A minibinder for a cyanobacterial peptidase C14 protein

Our starting design is a helical minibinder of 79 residues. Its target is a Cyanobacteriota protein annotated as peptidase C14 caspase catalytic subunit p20, of which this sequence may be just one domain.

Target: MNIWQRDGKWLRTLSGHQGTVRDVSFSPDGKIIATASFDHTVKLWRISDGTLIKTINAHSAEVYSVSWSADGQMIASGSADKTVKIWRVSDGQLLKTLSGHNGDVNSVSFSPDGQTIASGSADKTIKIWRISDGLC

Starting binder: MMEFLLSILDFAQSSPPVLSKKDLKEVFKAAAKLIKAMLNESPEIKKYTKELKKVALKAFKKAGSKKAKELVKEVKQLQ

Co-folded model of the target and the binder:
């Protein structure tokens, strides 16, 4: 079997967002991708067959960035609503909203040790957030 | 093109793992850029396809398994 056949089947399956996909991020084990979109959602997809696992109605404005924690249990999202939000992957629950930026949050990233999140904003600042303090 | 992307990802996720954690990370990064470009119908699809080819070829040549050698041959034939 030629594994290079050009079949767009699962890409067409993944096209469920109703806005530009601004960011795509693989889970640490490579089995799931998270997509951040201007449709205000983060979606989680199984890469092997393109199945939509979950839609997170994440923000009140465009979602610009998504990042996975190193253990794959959490994702962080950054938005034009000026917040960073942290989500539990297993059930999609909001764990924390990080407020303080005065402009769009263009970029978010978990630290390698999972203890902090870095965020970059149109307000021309970078903020470092400690997450161990606030996740019930 | 999708079969190319999926075959690279299937190999990268193989069990037992044949790629180092560092090489897997680089493949996933390049693949994410290509997927984003494809979902948005970006003019950068060709650029990110080339980047994924380069990263994948480097990683697969290092792995050296029979499956990896087959994928290297197929990746080289994509234009």
């Amino acid at each position: 079997m030629n594994i290079w056949q050009r079949d767009g089947k699962w890409l067409r399956t993944l096209s469920g967002h109703q806005g530009t996909v601004r960011d795509v991020s693989f889970s640490p084990d490579g089995k799931i991708i998270a997509t951040a979109s201007f449709d205000h959602t983060v979606k989680l997809w199984r890469i092997s067959d393109g199945t939509l696992i979950k839609t997170i109605n994440a923000h009140s404005a465009e979602v610009y960035s998504v990042s996975w924690s190193a253990d794959g249990q959490m994702i962080a999202s950054g938005s034009a609503d000026k917040t960073v939000k942290i989500w539990r992957v297993s059930d999609g629950q909001l764990l924390k909203t990080l407020s303080g930026h005065n402009g769009d949050v263009n970029s978010v990233s978990f630290s390698p040790d999972g203890q902090t999140i870095a965020s970059g904003s149109a307000d021309k600042t970078i903020k470092i957030w400690r997450i161990s303090d606030g996740l019930c | 093109m999708m079969e190319f992307l999926l075959s690279i990802l299937d190999f990268a996720q193989s069990s037992p793992p044949v790629l180092s954690k560092k090489d897997l990370k680089e493949v996933f990064k390049a693949a994410a850029k290509l997927i984003k470009a494809m979902l948005n119908e970006s003019p950068e699809i060709k650029k990110y396809t080339k980047e994924l080819k380069k990263v994948a070829l480097k990683a697969f040549k290092k792995a050296g398994s029979k499956k990896a050698k087959e994928l290297v041959k197929e990746v080289k034939q994509l234009q």

The binder's second helix lies across the target's V21, R22, V24 and F26, and its first helix reaches from around the target's W4 to G30. All structures and effects here come from a prediction model, and real binding may differ. Each variant is built on the current lead and compared with it, and mutations always refer to the binder.

Problem: Would L39->W hurt how this binder sticks to the target?

Solution: Yes, it's predicted to hurt. In the second helix, L39 rests against the target's L14 and V21. With tryptophan there, the model cannot place the binder reliably, which suggests the ring is too bulky for this hydrophobic spot.

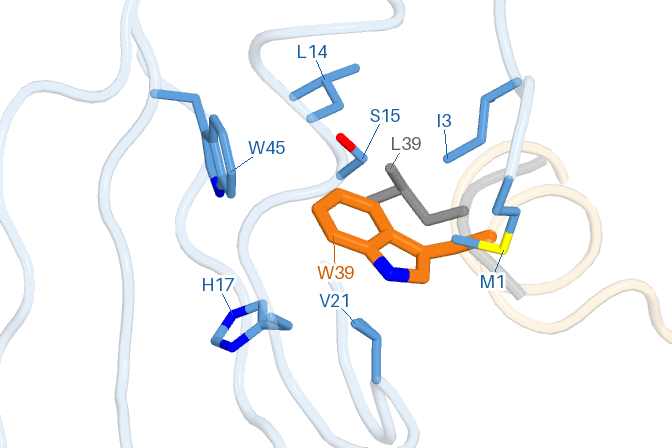
L39->W near the target's L14, V21 and W45, with the old side chain gray, the new one orange and target residues blue. These views use one predicted model apiece and draw its polar contacts as dashes; a bond that most other predictions lack is treated as absent in the text.

Problem: How would you characterise the effect of L5->A on binding?

Solution: Unfavourable: predicted binding suffers. L5, in the first helix, only grazes the target's W10, yet alanine leaves the binding pose uncertain. So faint a contact hardly explains that. The leucine may help hold the binder's own helices together.

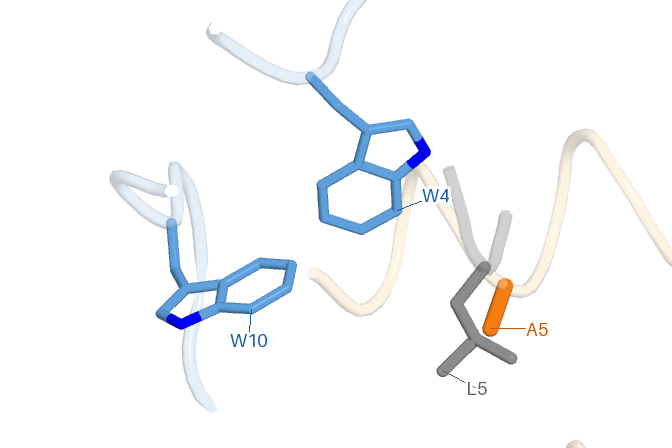
L5->A beside the target's W4 and W10.

Problem: The E3->Y variant is a better binder than the current lead. Agree or disagree?

Solution: Disagree; it's predicted to be about equal. E3, in the first helix, sits near the target's D7, another negative charge. Tyrosine removes that pairing but only brushes D7, so the repulsion probably costs little.

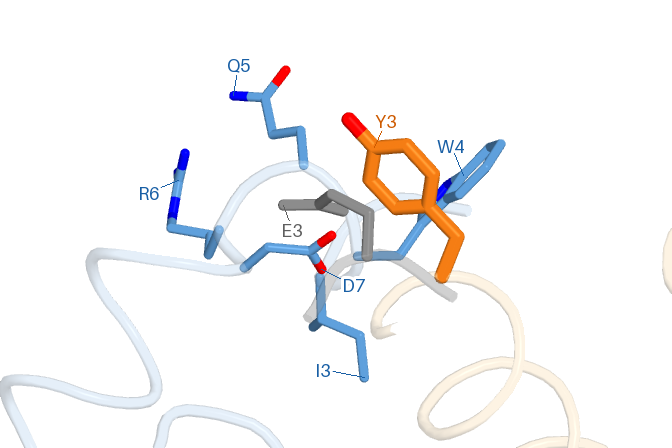
E3->Y near the target's W4, R6 and D7.

Problem: Does M38->R reduce binding?

Solution: Yes, the model expects it to. M38 leans from the second helix onto the target's L11, and the arginine variant has no dependable pose. A positive charge is probably unwelcome beside that greasy side chain.

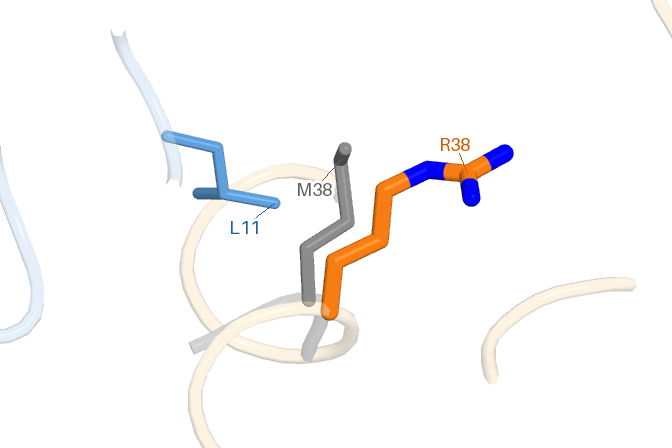
M38->R by the target's L11, with the variant laid onto the earlier design's pose.

Problem: Would you expect L5->N to loosen the binder's hold?

Solution: Yes, the modelled hold loosens. Polar asparagine replaces the leucine that skims the target's W10, and the pose again becomes uncertain. Asparagine and alanine both give up hydrophobic bulk, which may be what this position needs.

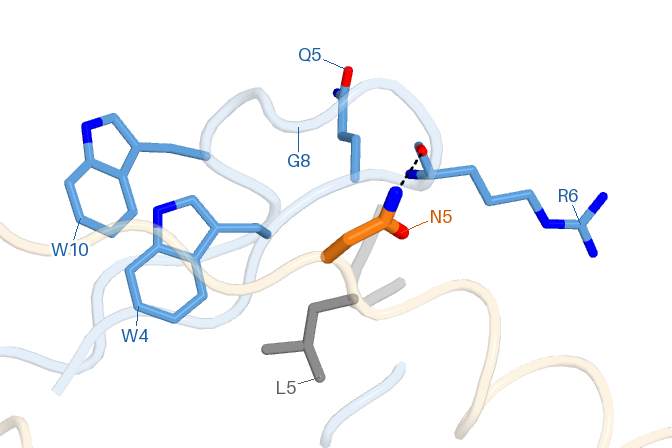
L5->N near the target's W4, R6 and W10.

Problem: Would F4->L hurt binding?

Solution: No, likely no real effect. The first helix's F4 lies against the target's W4, while leucine finds no lasting contact. The binder's M38 also leaves the target's L11, and its E3 no longer sits by D7. This edge of the interface seems forgiving.

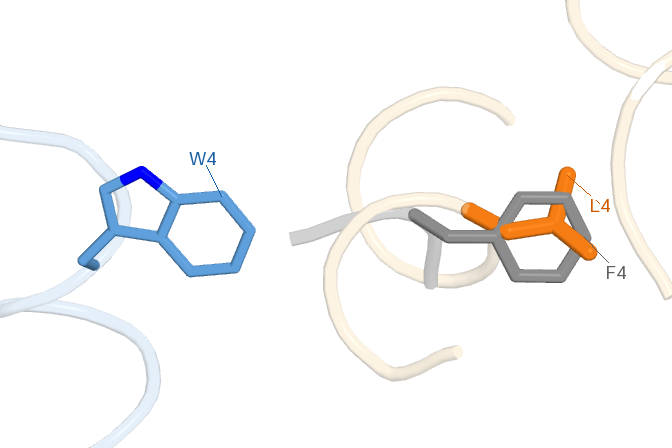
F4->L beside the target's W4.

Problem: How would you characterise the effect of F28->H?

Solution: Favourable: predicted binding improves. In the second helix, F28 touches the target's F26, D29 and G30, whereas histidine keeps only F26. The like-charge pairing of the binder's E3 with the target's D7 also disappears, though removing it made little difference earlier. A smaller, more polar ring may sit more comfortably by the target's acidic loop. This variant becomes the current lead.

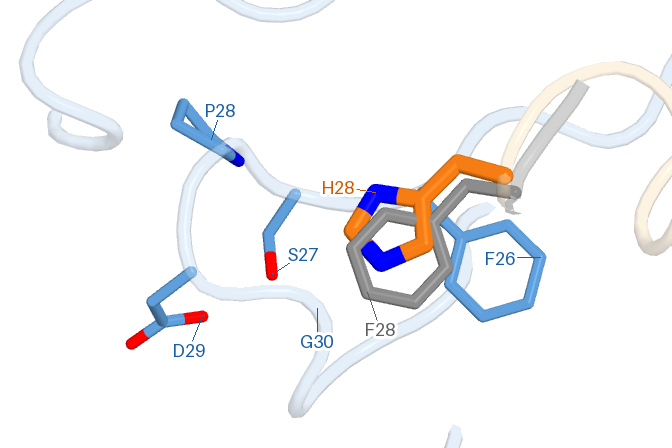
F28->H beside the target's F26, D29 and G30.

Problem: The D10->E variant beats the current lead. Agree or disagree?

Solution: Disagree; the two come out about level in the model. This first-helix position makes no consistent target contact with either residue, and the mutation only lengthens the side chain while keeping its charge.

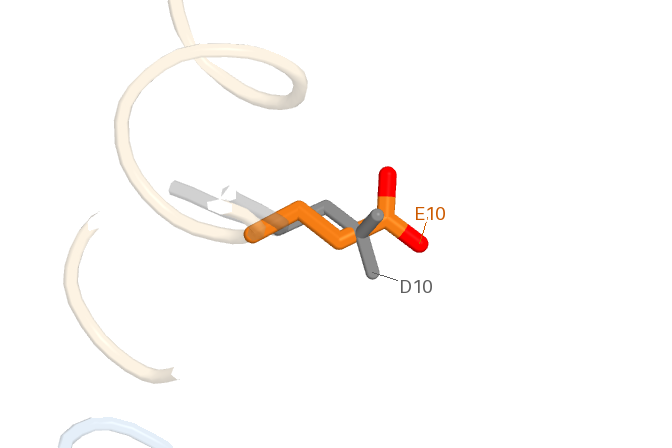
D10->E, with no target residue close enough to draw.

Problem: Does S15->G reduce binding?

Solution: No, predicted binding holds. Position 15 is in the loop after the first helix, and neither residue engages the target. The loop appears to tolerate glycine's extra flexibility.

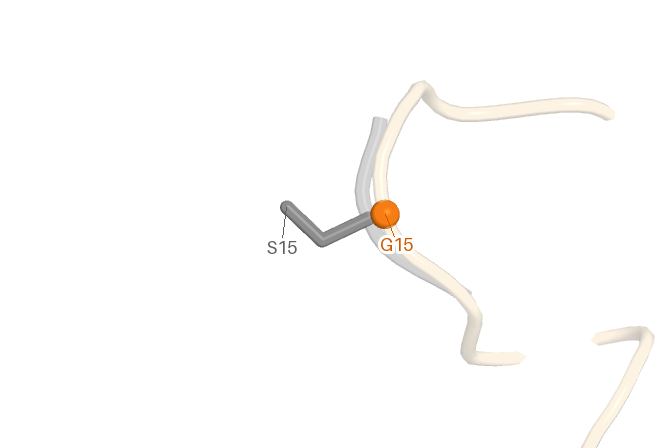
S15->G, with no target residue close enough to draw.

Problem: Would you expect F4->M to loosen the hold?

Solution: No, the computed hold is essentially unchanged. In the current lead, F4 no longer has a stable contact with the target, and methionine gains none. As with leucine, another hydrophobic side chain serves about equally well.

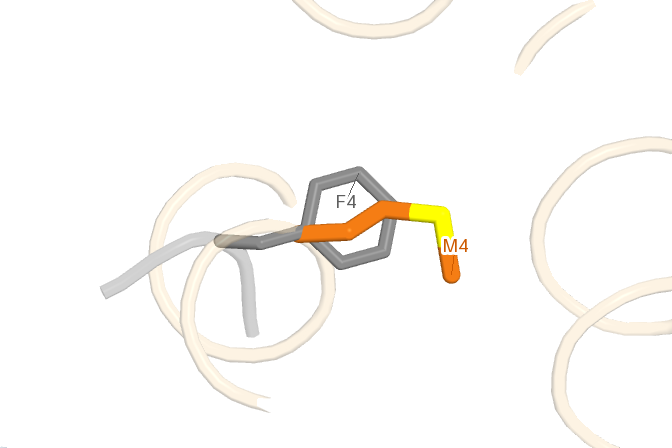
F4->M, with no target residue close enough to draw.

Problem: Would M38->I hurt binding?

Solution: No, the model expects little effect. Isoleucine gives up methionine's contact with the target's L11, so that contact looks dispensable. Arginine's trouble here is therefore more plausibly its charge or length than the loss of packing.

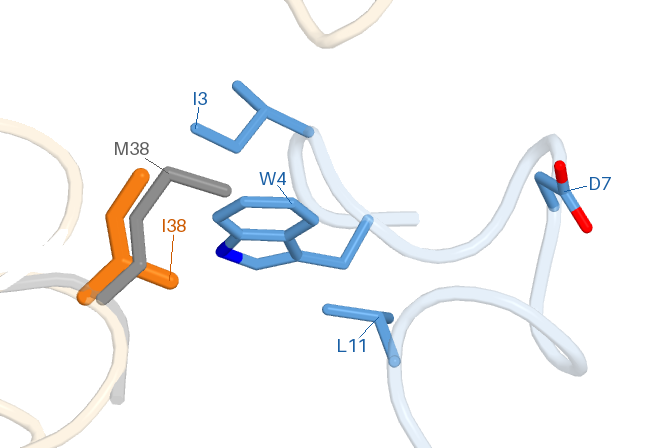
M38->I near the target's W4, D7 and L11.

Problem: How would you characterise the effect of L52->F?

Solution: Strongly favourable: predicted binding improves by a large margin. Position 52 is in the third helix, and neither residue makes steady contact with the target, but the binder's pose shifts. Its M2 leaves the target's W10 for T13 and L14, and its L6 also settles onto L14. The larger ring may repack the binder's core and reposition the first helix. This variant, which retains H28, is now the current lead.

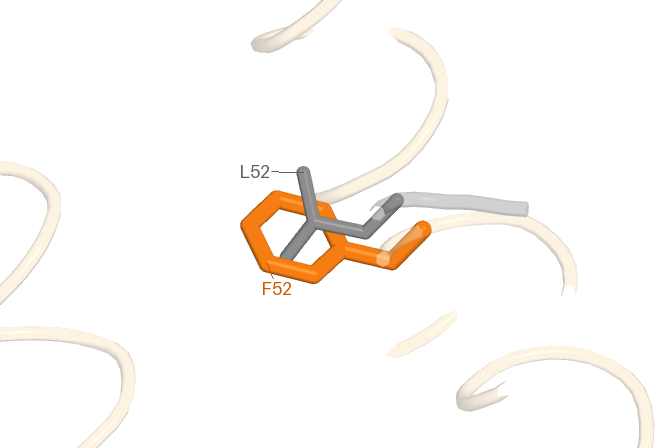
L52->F, with no target residue close enough to draw.

Problem: The A31->K variant binds better than the current lead. Agree or disagree?

Solution: Disagree; it's predicted to bind far worse. A31 presses from the second helix onto the target's F26, and with lysine the model finds no convincing pose. A spot that suits a methyl group probably cannot house a long, charged side chain.

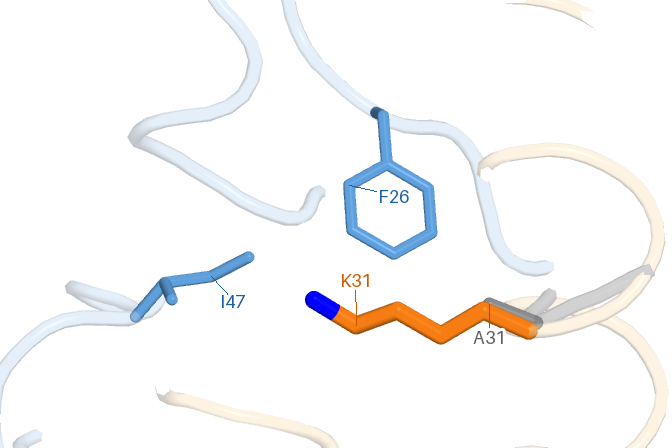
A31->K by the target's F26 and I47, with the variant laid onto the earlier design's pose.

Problem: Does N40->D reduce binding?

Solution: Yes, predicted binding falls. The second helix's N40 nestles against the target's V21 and hydrogen-bonds to its backbone, while aspartate only skims T20 and V21. The binder also loses L6's packing on the target's L14 and K36's hydrogen bond to the R22 backbone. Aspartate lacks asparagine's side-chain hydrogen-bond donor, a likely cause.

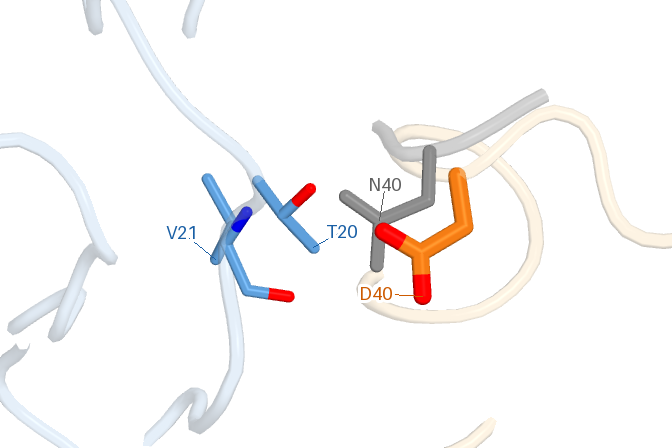
N40->D beside the target's T20 and V21.

Problem: Would you expect N40->S to loosen the hold?

Solution: Yes, it loosens in the model. Both the hydrogen bond and the packing with the target's V21 vanish. Serine can donate a hydrogen bond but is probably too short, so this position seems to need asparagine's reach as well as its chemistry.

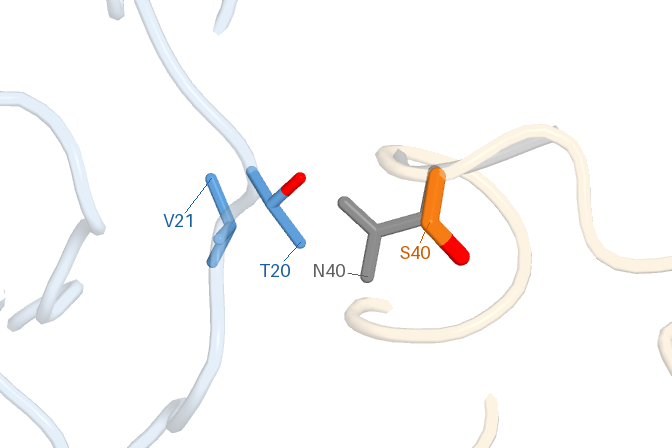
N40->S beside the target's T20 and V21.

Problem: Would Q13->S hurt binding?

Solution: No, probably no real effect on predicted binding. In the first helix, Q13 touches the target's G30 and hydrogen-bonds to its backbone. Serine keeps the touch without the bond, which therefore seems to matter less than the one N40 makes.

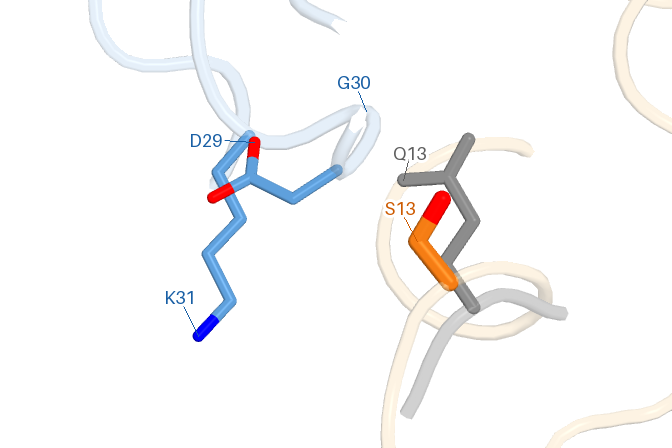
Q13->S near the target's D29, G30 and K31.

The best design overall is F28->H + L52->F. It is predicted to bind far better than the start, and the model is confident in its interface.

Final binder: MMEFLLSILDFAQSSPPVLSKKDLKEVHKAAAKLIKAMLNESPEIKKYTKEFKKVALKAFKKAGSKKAKELVKEVKQLQ

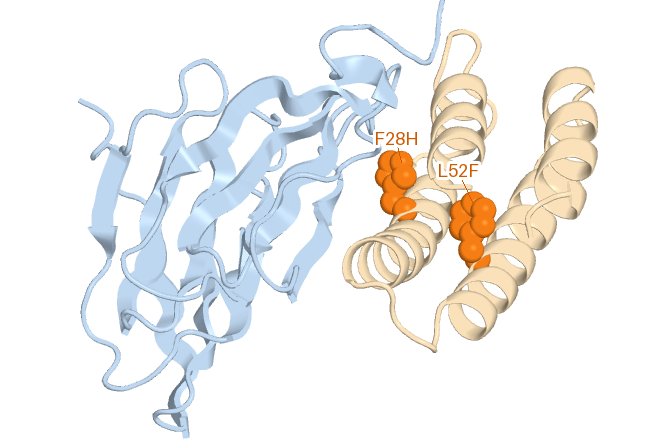
The final complex, with the target pale blue, the binder pale orange and the side chains changed by F28->H + L52->F as orange spheres.

So what does this target want? The predictions favor a helix that lays small and aliphatic side chains along its hydrophobic stretch. The binder's A31, A32 and I35 cover the target's F26, with the latter two also on V24, and its L39 meets L14 and V21. Polar residues flank them: H28 sits against the target's F26, while K36 and N40 hydrogen-bond to the backbone of R22 and V21. The first helix adds M2 and L6 on the target's L14, and L9 on F26. A32, I35, K36 and those first-helix residues are never mutated, so their roles rest on the modelled contacts alone.

The predictions also favor leucine at binder position 5 and phenylalanine at 52, both probably supporting the binder's own shape. Positions 3, 4, 10, 13 and 15 tolerate the changes tried, and 38 accepts isoleucine. The model argues against long, positively charged side chains at 31 or 38, tryptophan at 39, alanine or asparagine at 5, and aspartate or serine in place of N40.